A nanobody against a salmonid C2 domain protein

A tryptophan stood out at this site, its broad ring projecting from a strand of the target, a C2 domain-containing protein from Salmoninae. Every structure and outcome here was computed, so each verdict came from a prediction about the interface and none from an experiment.

Here was our target: MGEIKVALKKEVKQEGDQLILEVLQCRNITYKFKSPDHLPDLYVKLYVVNVATQKRIIKKKTRVCRHDREPSFNETFRFSLNPTGHSLQLFLVSNGGKFMKKTLIGEAYIWLDKVDMRKRVVSWHKLLVSSTHNQS

And here was the starting nanobody: QVQLVESGGGLVQAGGSLRLSCAASGFTISGRIAAWYRQAPGKEREWVAAISPDGSYTKYADSVKGRFTISRDNAKNTVYLQMNSLKPEDTAVYYCYVLTFGGYWGQGTQVTVSA

Here is the predicted structure of the unmutated complex.
Amino acid sequence: MGEIKVALKKEVKQEGDQLILEVLQCRNITYKFKSPDHLPDLYVKLYVVNVATQKRIIKKKTRVCRHDREPSFNETFRFSLNPTGHSLQLFLVSNGGKFMKKTLIGEAYIWLDKVDMRKRVVSWHKLLVSSTHNQS
Amino acid sequence: QVQLVESGGGLVQAGGSLRLSCAASGFTISGRIAAWYRQAPGKEREWVAAISPDGSYTKYADSVKGRFTISRDNAKNTVYLQMNSLKPEDTAVYYCYVLTFGGYWGQGTQVTVSA
Repeated sequence: MGEIKVALKKEVKQEGDQLILEVLQCRNITYKFKSPDHLPDLYVKLYVVNVATQKRIIKKKTRVCRHDREPSFNETFRFSLNPTGHSLQLFLVSNGGKFMKKTLIGEAYIWLDKVDMRKRVVSWHKLLVSSTHNQS
Repeated sequence: QVQLVESGGGLVQAGGSLRLSCAASGFTISGRIAAWYRQAPGKEREWVAAISPDGSYTKYADSVKGRFTISRDNAKNTVYLQMNSLKPEDTAVYYCYVLTFGGYWGQGTQVTVSA
């Protein structure tokens, strides 16, 4: 379904730890839009989730990248939290316009315990087919 | 219709073993974080174990480390919990959870460990 590129870093500050997330870009989006020439308006909706409780403790979204099948968002989000025990959920969403419903294109999941964030780590993650789109 | 169905629960003597299974239908678990939780009567639901999308990283609650093993078979769309050296305090309803857009919970399977 494509890939999403993110960067992750943990910064230790006097007021506490910060998780820094950069949502960079997507590539190889294979979702079947209305036509092969359709240029979608795309954004990323994201959640930080506590794994033990499964509660979504933070919700953010990027700006919309208009008319682009390979969007570059390059947005930075800063959160005051210790990333240990948390996961990041990323959802690529097509904004179908004023008169059309939003469509969940793909999903990516990152378990933050798995990432050594002492330095900025840049990685591509697979966008999974949405469970709500398996039966179109 | 998305569904998670737990199985493998039952009554077992202390020191015994059980293997729980969680079969997913209507969506694919490959690439998603999966976890097990449990809830004893009169207590809050507590996390037991979690497994990374590709199965390469696992994490356990301290109370079950060394005794329980979470695993997954993405080809069978199934998550497992192997429970060894069971204790009466492990008695609970065990719930499977898979992280998706809305989050999916199974209906639970009862595990009862007798002294």

Residues were numbered sequentially along each chain, without an antibody scheme. That tryptophan was the target's Trp111, and the binder's CDR1 and CDR2 loops gathered around it, while CDR3 lay against the target's Gln89, Phe91 and Tyr109.

1. We began with glycine in place of Ser30, which grazed the target's Leu128, and glutamate in place of Tyr104, which packed against and hydrogen-bonded to the target's Ser131. Introducing both increased predicted affinity, and this became the best design so far. Gly30 still only grazed Leu128 and Glu104 had no lasting partner, so the contacts did not explain the gain.

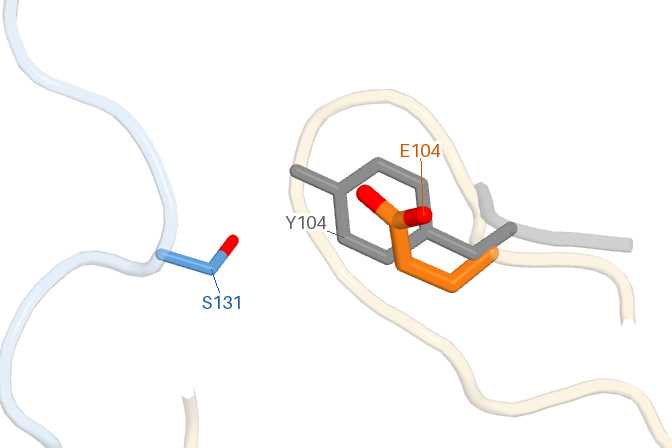
Glutamate (orange) in place of Tyr104 (gray), beside the target's Ser131 (blue). Dashes in these pictures mark polar contacts in a single prediction; the text goes by what most predictions agree on, which may be fewer bonds.

2. Next came histidine in place of Phe27, which rested on the target's Ser131, and leucine in place of Gly31, which brushed the target's Tyr109 and Leu128. These CDR1 changes yielded a far looser predicted binder and were dropped. No reliable bound arrangement emerged. Leucine may have crowded the loop, but either change could have been responsible.

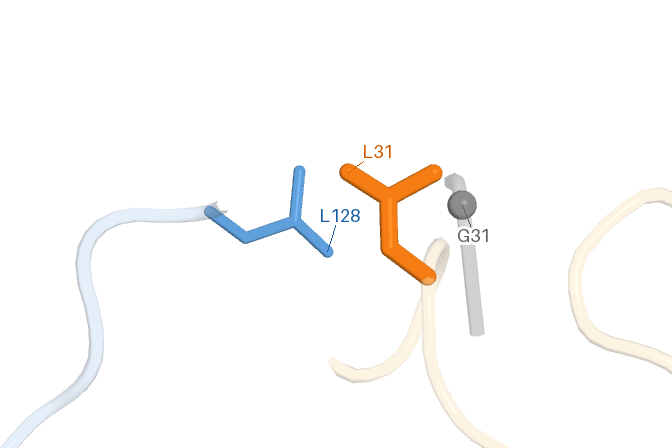
Leucine in place of Gly31, beside the target's Leu128.

3. In CDR3 we had leucine in place of Phe101, whose ring lay on the target's Phe91 and Leu104 while its backbone bonded to the target's Arg56 and Tyr109. This left predicted binding about as it was, and phenylalanine stayed. Leucine held only Arg56 and Phe91, with hydrogen bonds rearranging elsewhere, which suggested that the ring was dispensable.

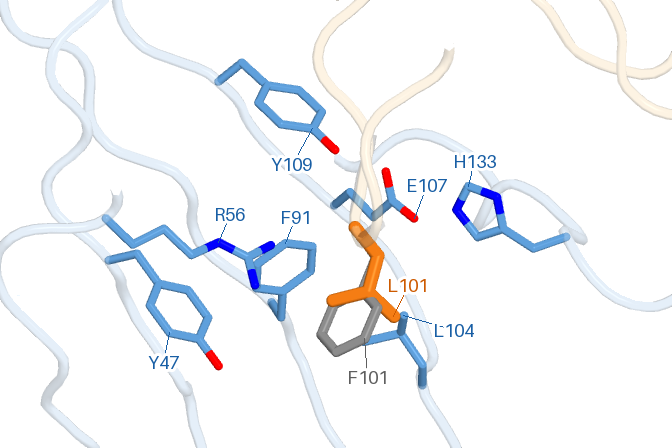
Leucine in place of Phe101, among the target's Arg56, Phe91, Leu104 and Tyr109.

4. Then came glutamine in place of Gly102, a CDR3 residue without a steady partner. Introducing it left predicted affinity essentially unchanged, and it was not kept. Glutamine reached the target's Thr132, a loop contact apparently worth little.

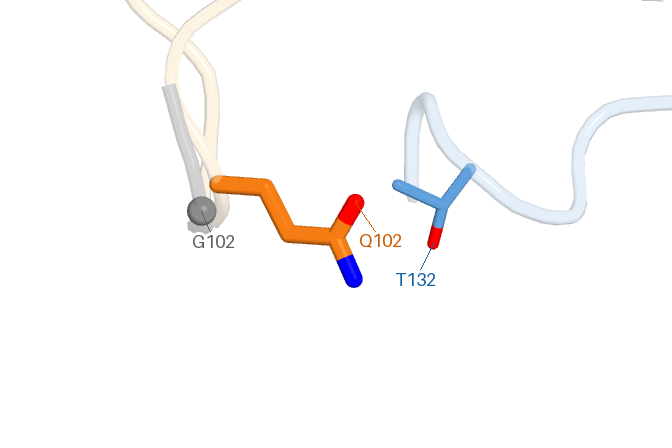
Glutamine in place of Gly102, beside the target's Thr132.

5. Back in CDR1, we had valine in place of Ile33, which packed against the target's Trp111. This yielded a far looser predicted binder, so isoleucine stayed. The complex could not be modelled with confidence. Valine is just one carbon smaller, so reach may have mattered on this hydrophobic patch.

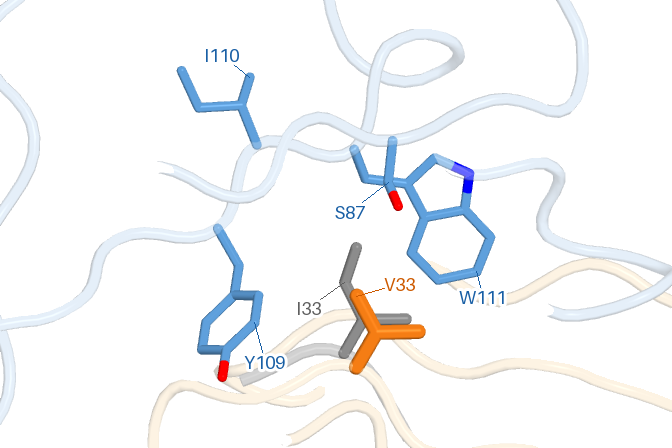
Valine in place of Ile33, near the target's Tyr109 and Trp111.

6. This variant put tyrosine in place of Arg32 and phenylalanine in place of Ile33. On the target, arginine had formed a salt bridge with Glu107, hydrogen-bonded to Tyr109 and the Val129 backbone, and leaned on Tyr109 and Leu128, while isoleucine had met Trp111. The pair left predicted binding much as it was and was not adopted. The binder shifted, with Tyr32 hydrogen-bonding to Glu107 and Phe33 spreading over the target's Val51, Gln54, Tyr109 and Trp111. Broader packing may have offset the lost salt bridge.

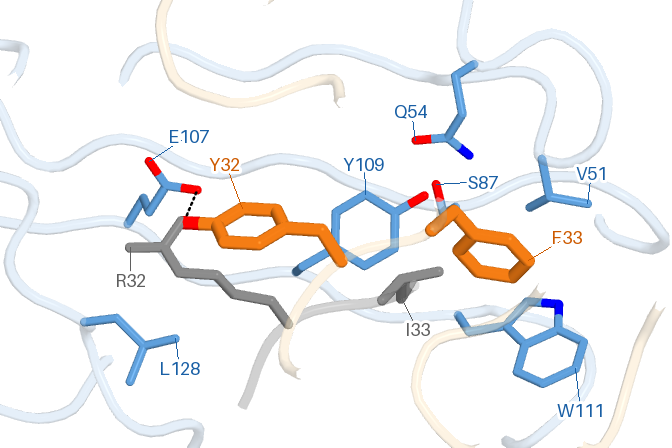
Tyrosine in place of Arg32 and phenylalanine in place of Ile33, near the target's Glu107, Tyr109 and Trp111.

7. In CDR2 came glycine in place of Tyr57, which lay against the target's Trp111, Asp113 and Lys114. Introducing it increased predicted affinity, and it was carried forward. Glycine only skimmed Trp111 and Lys114, but the binder's Ile33 gained the target's Tyr109, while framework Tyr37 lost contacts with the target's Val51 and Ala52. Perhaps removing the ring let the binder settle differently.

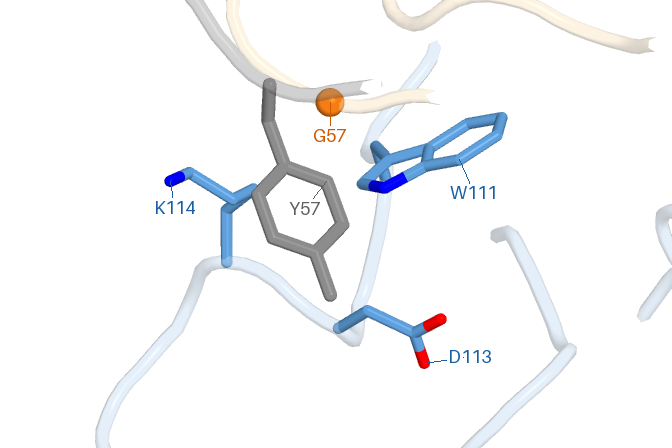
Glycine in place of Tyr57, near the target's Trp111, Asp113 and Lys114.

8. On that background we again had valine in place of Ile33, which now touched the target's Tyr109 and Trp111. The change yielded a looser predicted binder and was dropped. Valine kept Trp111 but lost Tyr109, supporting the idea that it was too short.

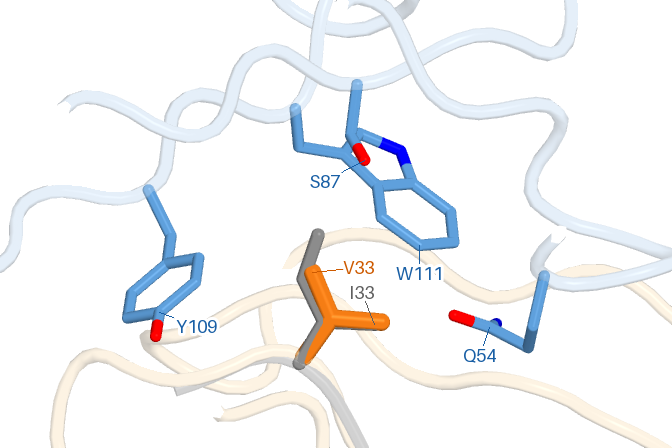
Valine in place of Ile33, near the target's Gln54, Ser87, Tyr109 and Trp111.

9. Next was alanine in place of Phe101, which covered the target's Phe91 and Leu104 and bonded through its backbone to the target's Arg56. This CDR3 change strengthened predicted binding and joined the best design so far. Alanine retained Arg56 and Phe91 and met the target's Thr132, while the binder's Thr100 gained a backbone bond to the target's Gln89, and Ile33 lost its Tyr109 contact. Leucine had produced that same new bond without benefit, so alanine's smallness may have been what helped.

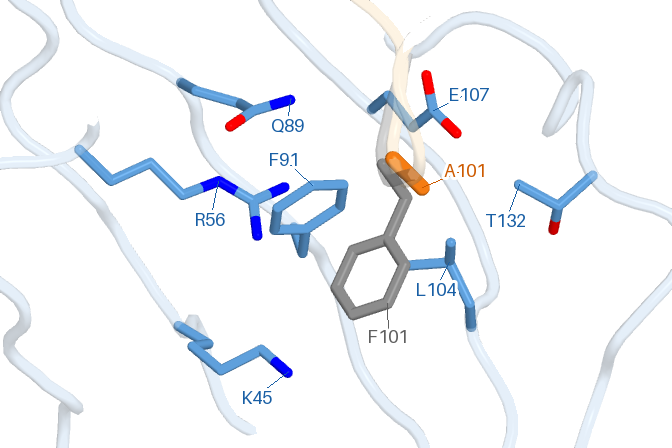
Alanine in place of Phe101, among the target's Arg56, Gln89, Phe91 and Thr132.

10. Then we had serine in place of Thr58, a CDR2 residue that brushed the target's Trp111. Introducing it left predicted affinity about the same, and threonine stayed. Serine only grazed the target's Trp111 and Lys114, so threonine's methyl group seemed unimportant.

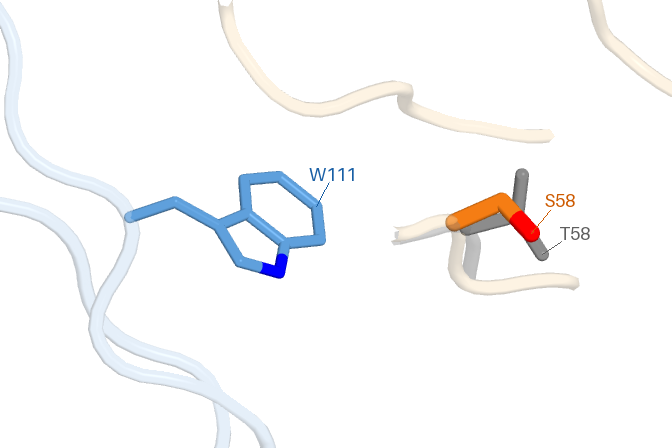
Serine in place of Thr58, beside the target's Trp111.

11. This variant combined tryptophan in place of Thr58, at the edge of the target's Trp111, with glutamine in place of Thr100, whose backbone bonded to the target's Gln89. Together they yielded a looser predicted binder and were discarded. Tryptophan added no real packing. Glutamine kept the backbone bond and also bonded to the target's Ser131, but the binder's Leu99 lost its backbone bond to the target's Tyr109. Extra bulk at either position might have been the cause.

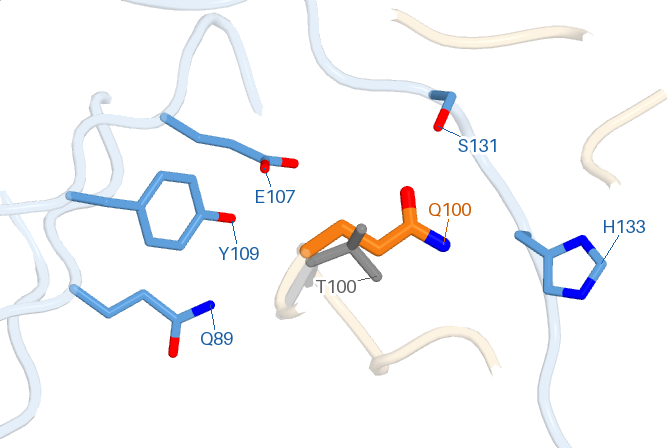
Glutamine in place of Thr100, near the target's Gln89, Tyr109 and Ser131.

12. Next came valine in place of Ile29, which had no persistent contact with the target. This CDR1 change left predicted binding much as it was and was not retained. Valine made no steady contact either, probably explaining the indifference.

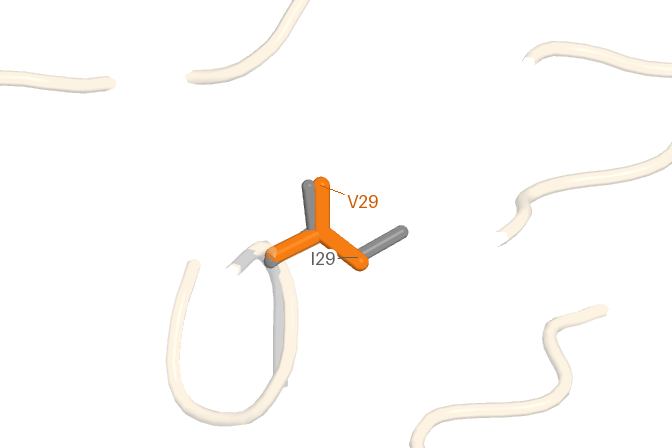
Valine in place of Ile29, with no target residue close enough to draw.

13. Serine in place of Thr58, beside the target's Trp111, returned with tyrosine in place of Glu104, which lacked a partner. Introducing them left predicted affinity essentially unchanged, and neither was kept. Serine brushed Trp111, tyrosine skimmed the target's Ser131 and Thr132, and the binder's Leu99 again lost its backbone bond. Apparently neither that bond nor Glu104 was essential.

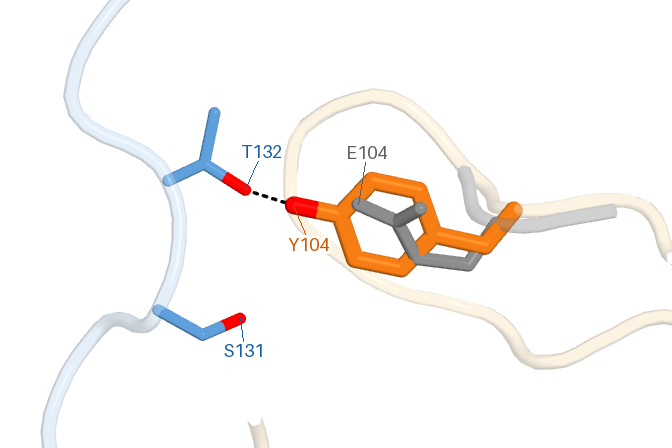
Tyrosine in place of Glu104, near the target's Ser131 and Thr132.

14. Serine in place of Thr58 then accompanied glutamate in place of Gly102, where the old residues lightly touched the target's Trp111 and Thr132, respectively. The pair yielded a predicted binder comparable to the best design so far, which stood. Serine remained peripheral, and glutamate packed against Thr132, seemingly as unrewarding as glutamine had been.

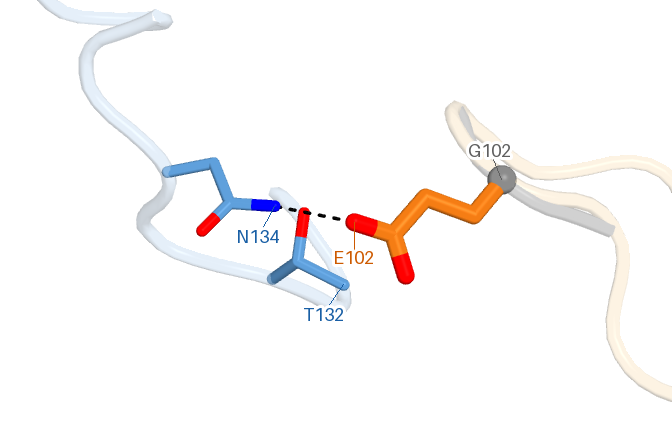
Glutamate in place of Gly102, near the target's Thr132 and Asn134.

15. Now we had valine in place of Leu99, which nestled against the target's Val49, Gln89 and Tyr109, with a backbone bond to Tyr109. This CDR3 change left predicted binding roughly as it was, and leucine stayed. Valine lost Val49 and the bond, and the binder's Pro53 and Thr100 lost contacts too. Its remaining packing on Gln89 and Tyr109 apparently sufficed.

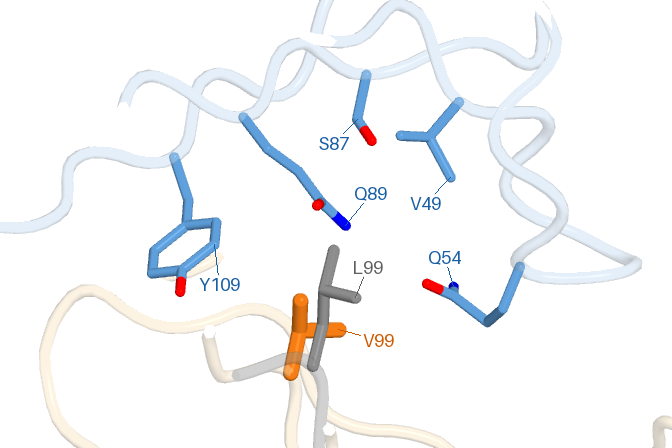
Valine in place of Leu99, near the target's Val49, Gln89 and Tyr109.

16. Another variant put glutamine in place of Gly30, which grazed the target's Leu128, and isoleucine in place of Leu99, which met the target's Val49, Gln89 and Tyr109. Introducing both sharply decreased predicted affinity, and they were dropped. Glutamine still grazed Leu128, and isoleucine packed much as the tolerated valine had, so the contacts did not explain the loss. CDR1 may have needed glycine's flexibility, though neither change was tested alone.

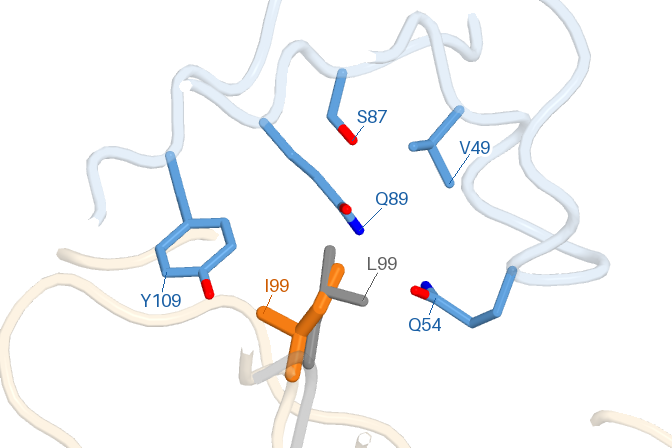
Isoleucine in place of Leu99, near the target's Val49, Gln89 and Tyr109.

17. Then came glutamate in place of Thr100, whose backbone bonded to the target's Gln89. This yielded a far looser predicted binder, and threonine stayed. No dependable complex emerged. The new negative charge may have been repelled by the target's nearby Glu107, or the longer side chain may have fitted poorly, as glutamine's perhaps had.

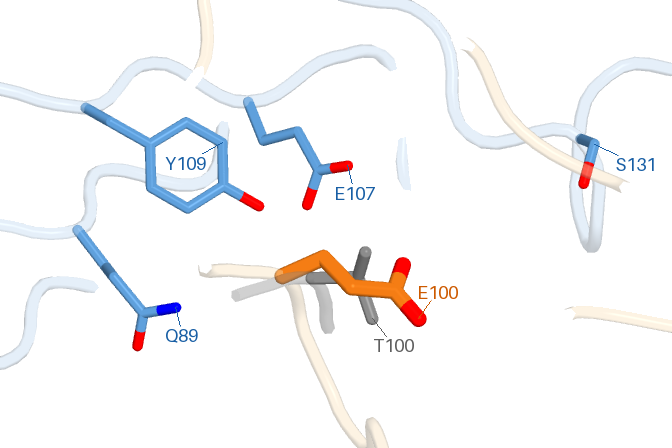
Glutamate in place of Thr100, near the target's Gln89, Glu107 and Tyr109.

The best design overall carried glycine in place of both Ser30 and Tyr57, alanine in place of Phe101, and glutamate in place of Tyr104. It was predicted to bind far better than the start, with a confidently modelled interface.

Its sequence was: QVQLVESGGGLVQAGGSLRLSCAASGFTIGGRIAAWYRQAPGKEREWVAAISPDGSGTKYADSVKGRFTISRDNAKNTVYLQMNSLKPEDTAVYYCYVLTAGGEWGQGTQVTVSA

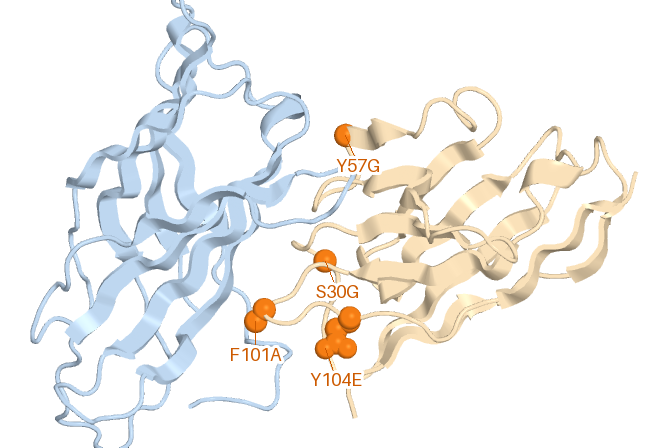
The final complex, with the target pale blue, the binder pale orange and the changed side chains as orange spheres.

So what did this target want? The predictions favored covering its Trp111 and Tyr109, with a hydrophobic side chain larger than valine at binder position 33, supported by the binder's Ala50, Ser52, Pro53 and Lys59. Leucine or valine served at position 99, against the target's Gln89 and Tyr109. The binder's Arg32 paired with the target's Glu107, although tyrosine was tolerated there alongside Phe33. The binder's Tyr37, Trp47 and Tyr97 held the target's loop at Ala52 and Gln54, and the CDR3 backbone bonded to the target's Gln89 and Arg56.

Around that core, the predictions favored small binder residues: glycine at 57, alanine at 101, threonine at 100 and possibly glycine at 30. Larger side chains at 102 earned nothing. The changes to avoid, by these predictions, were valine at 33, glutamate at 100 and, as combinations, His27 with Leu31, Trp58 with Gln100, and Gln30 with Ile99.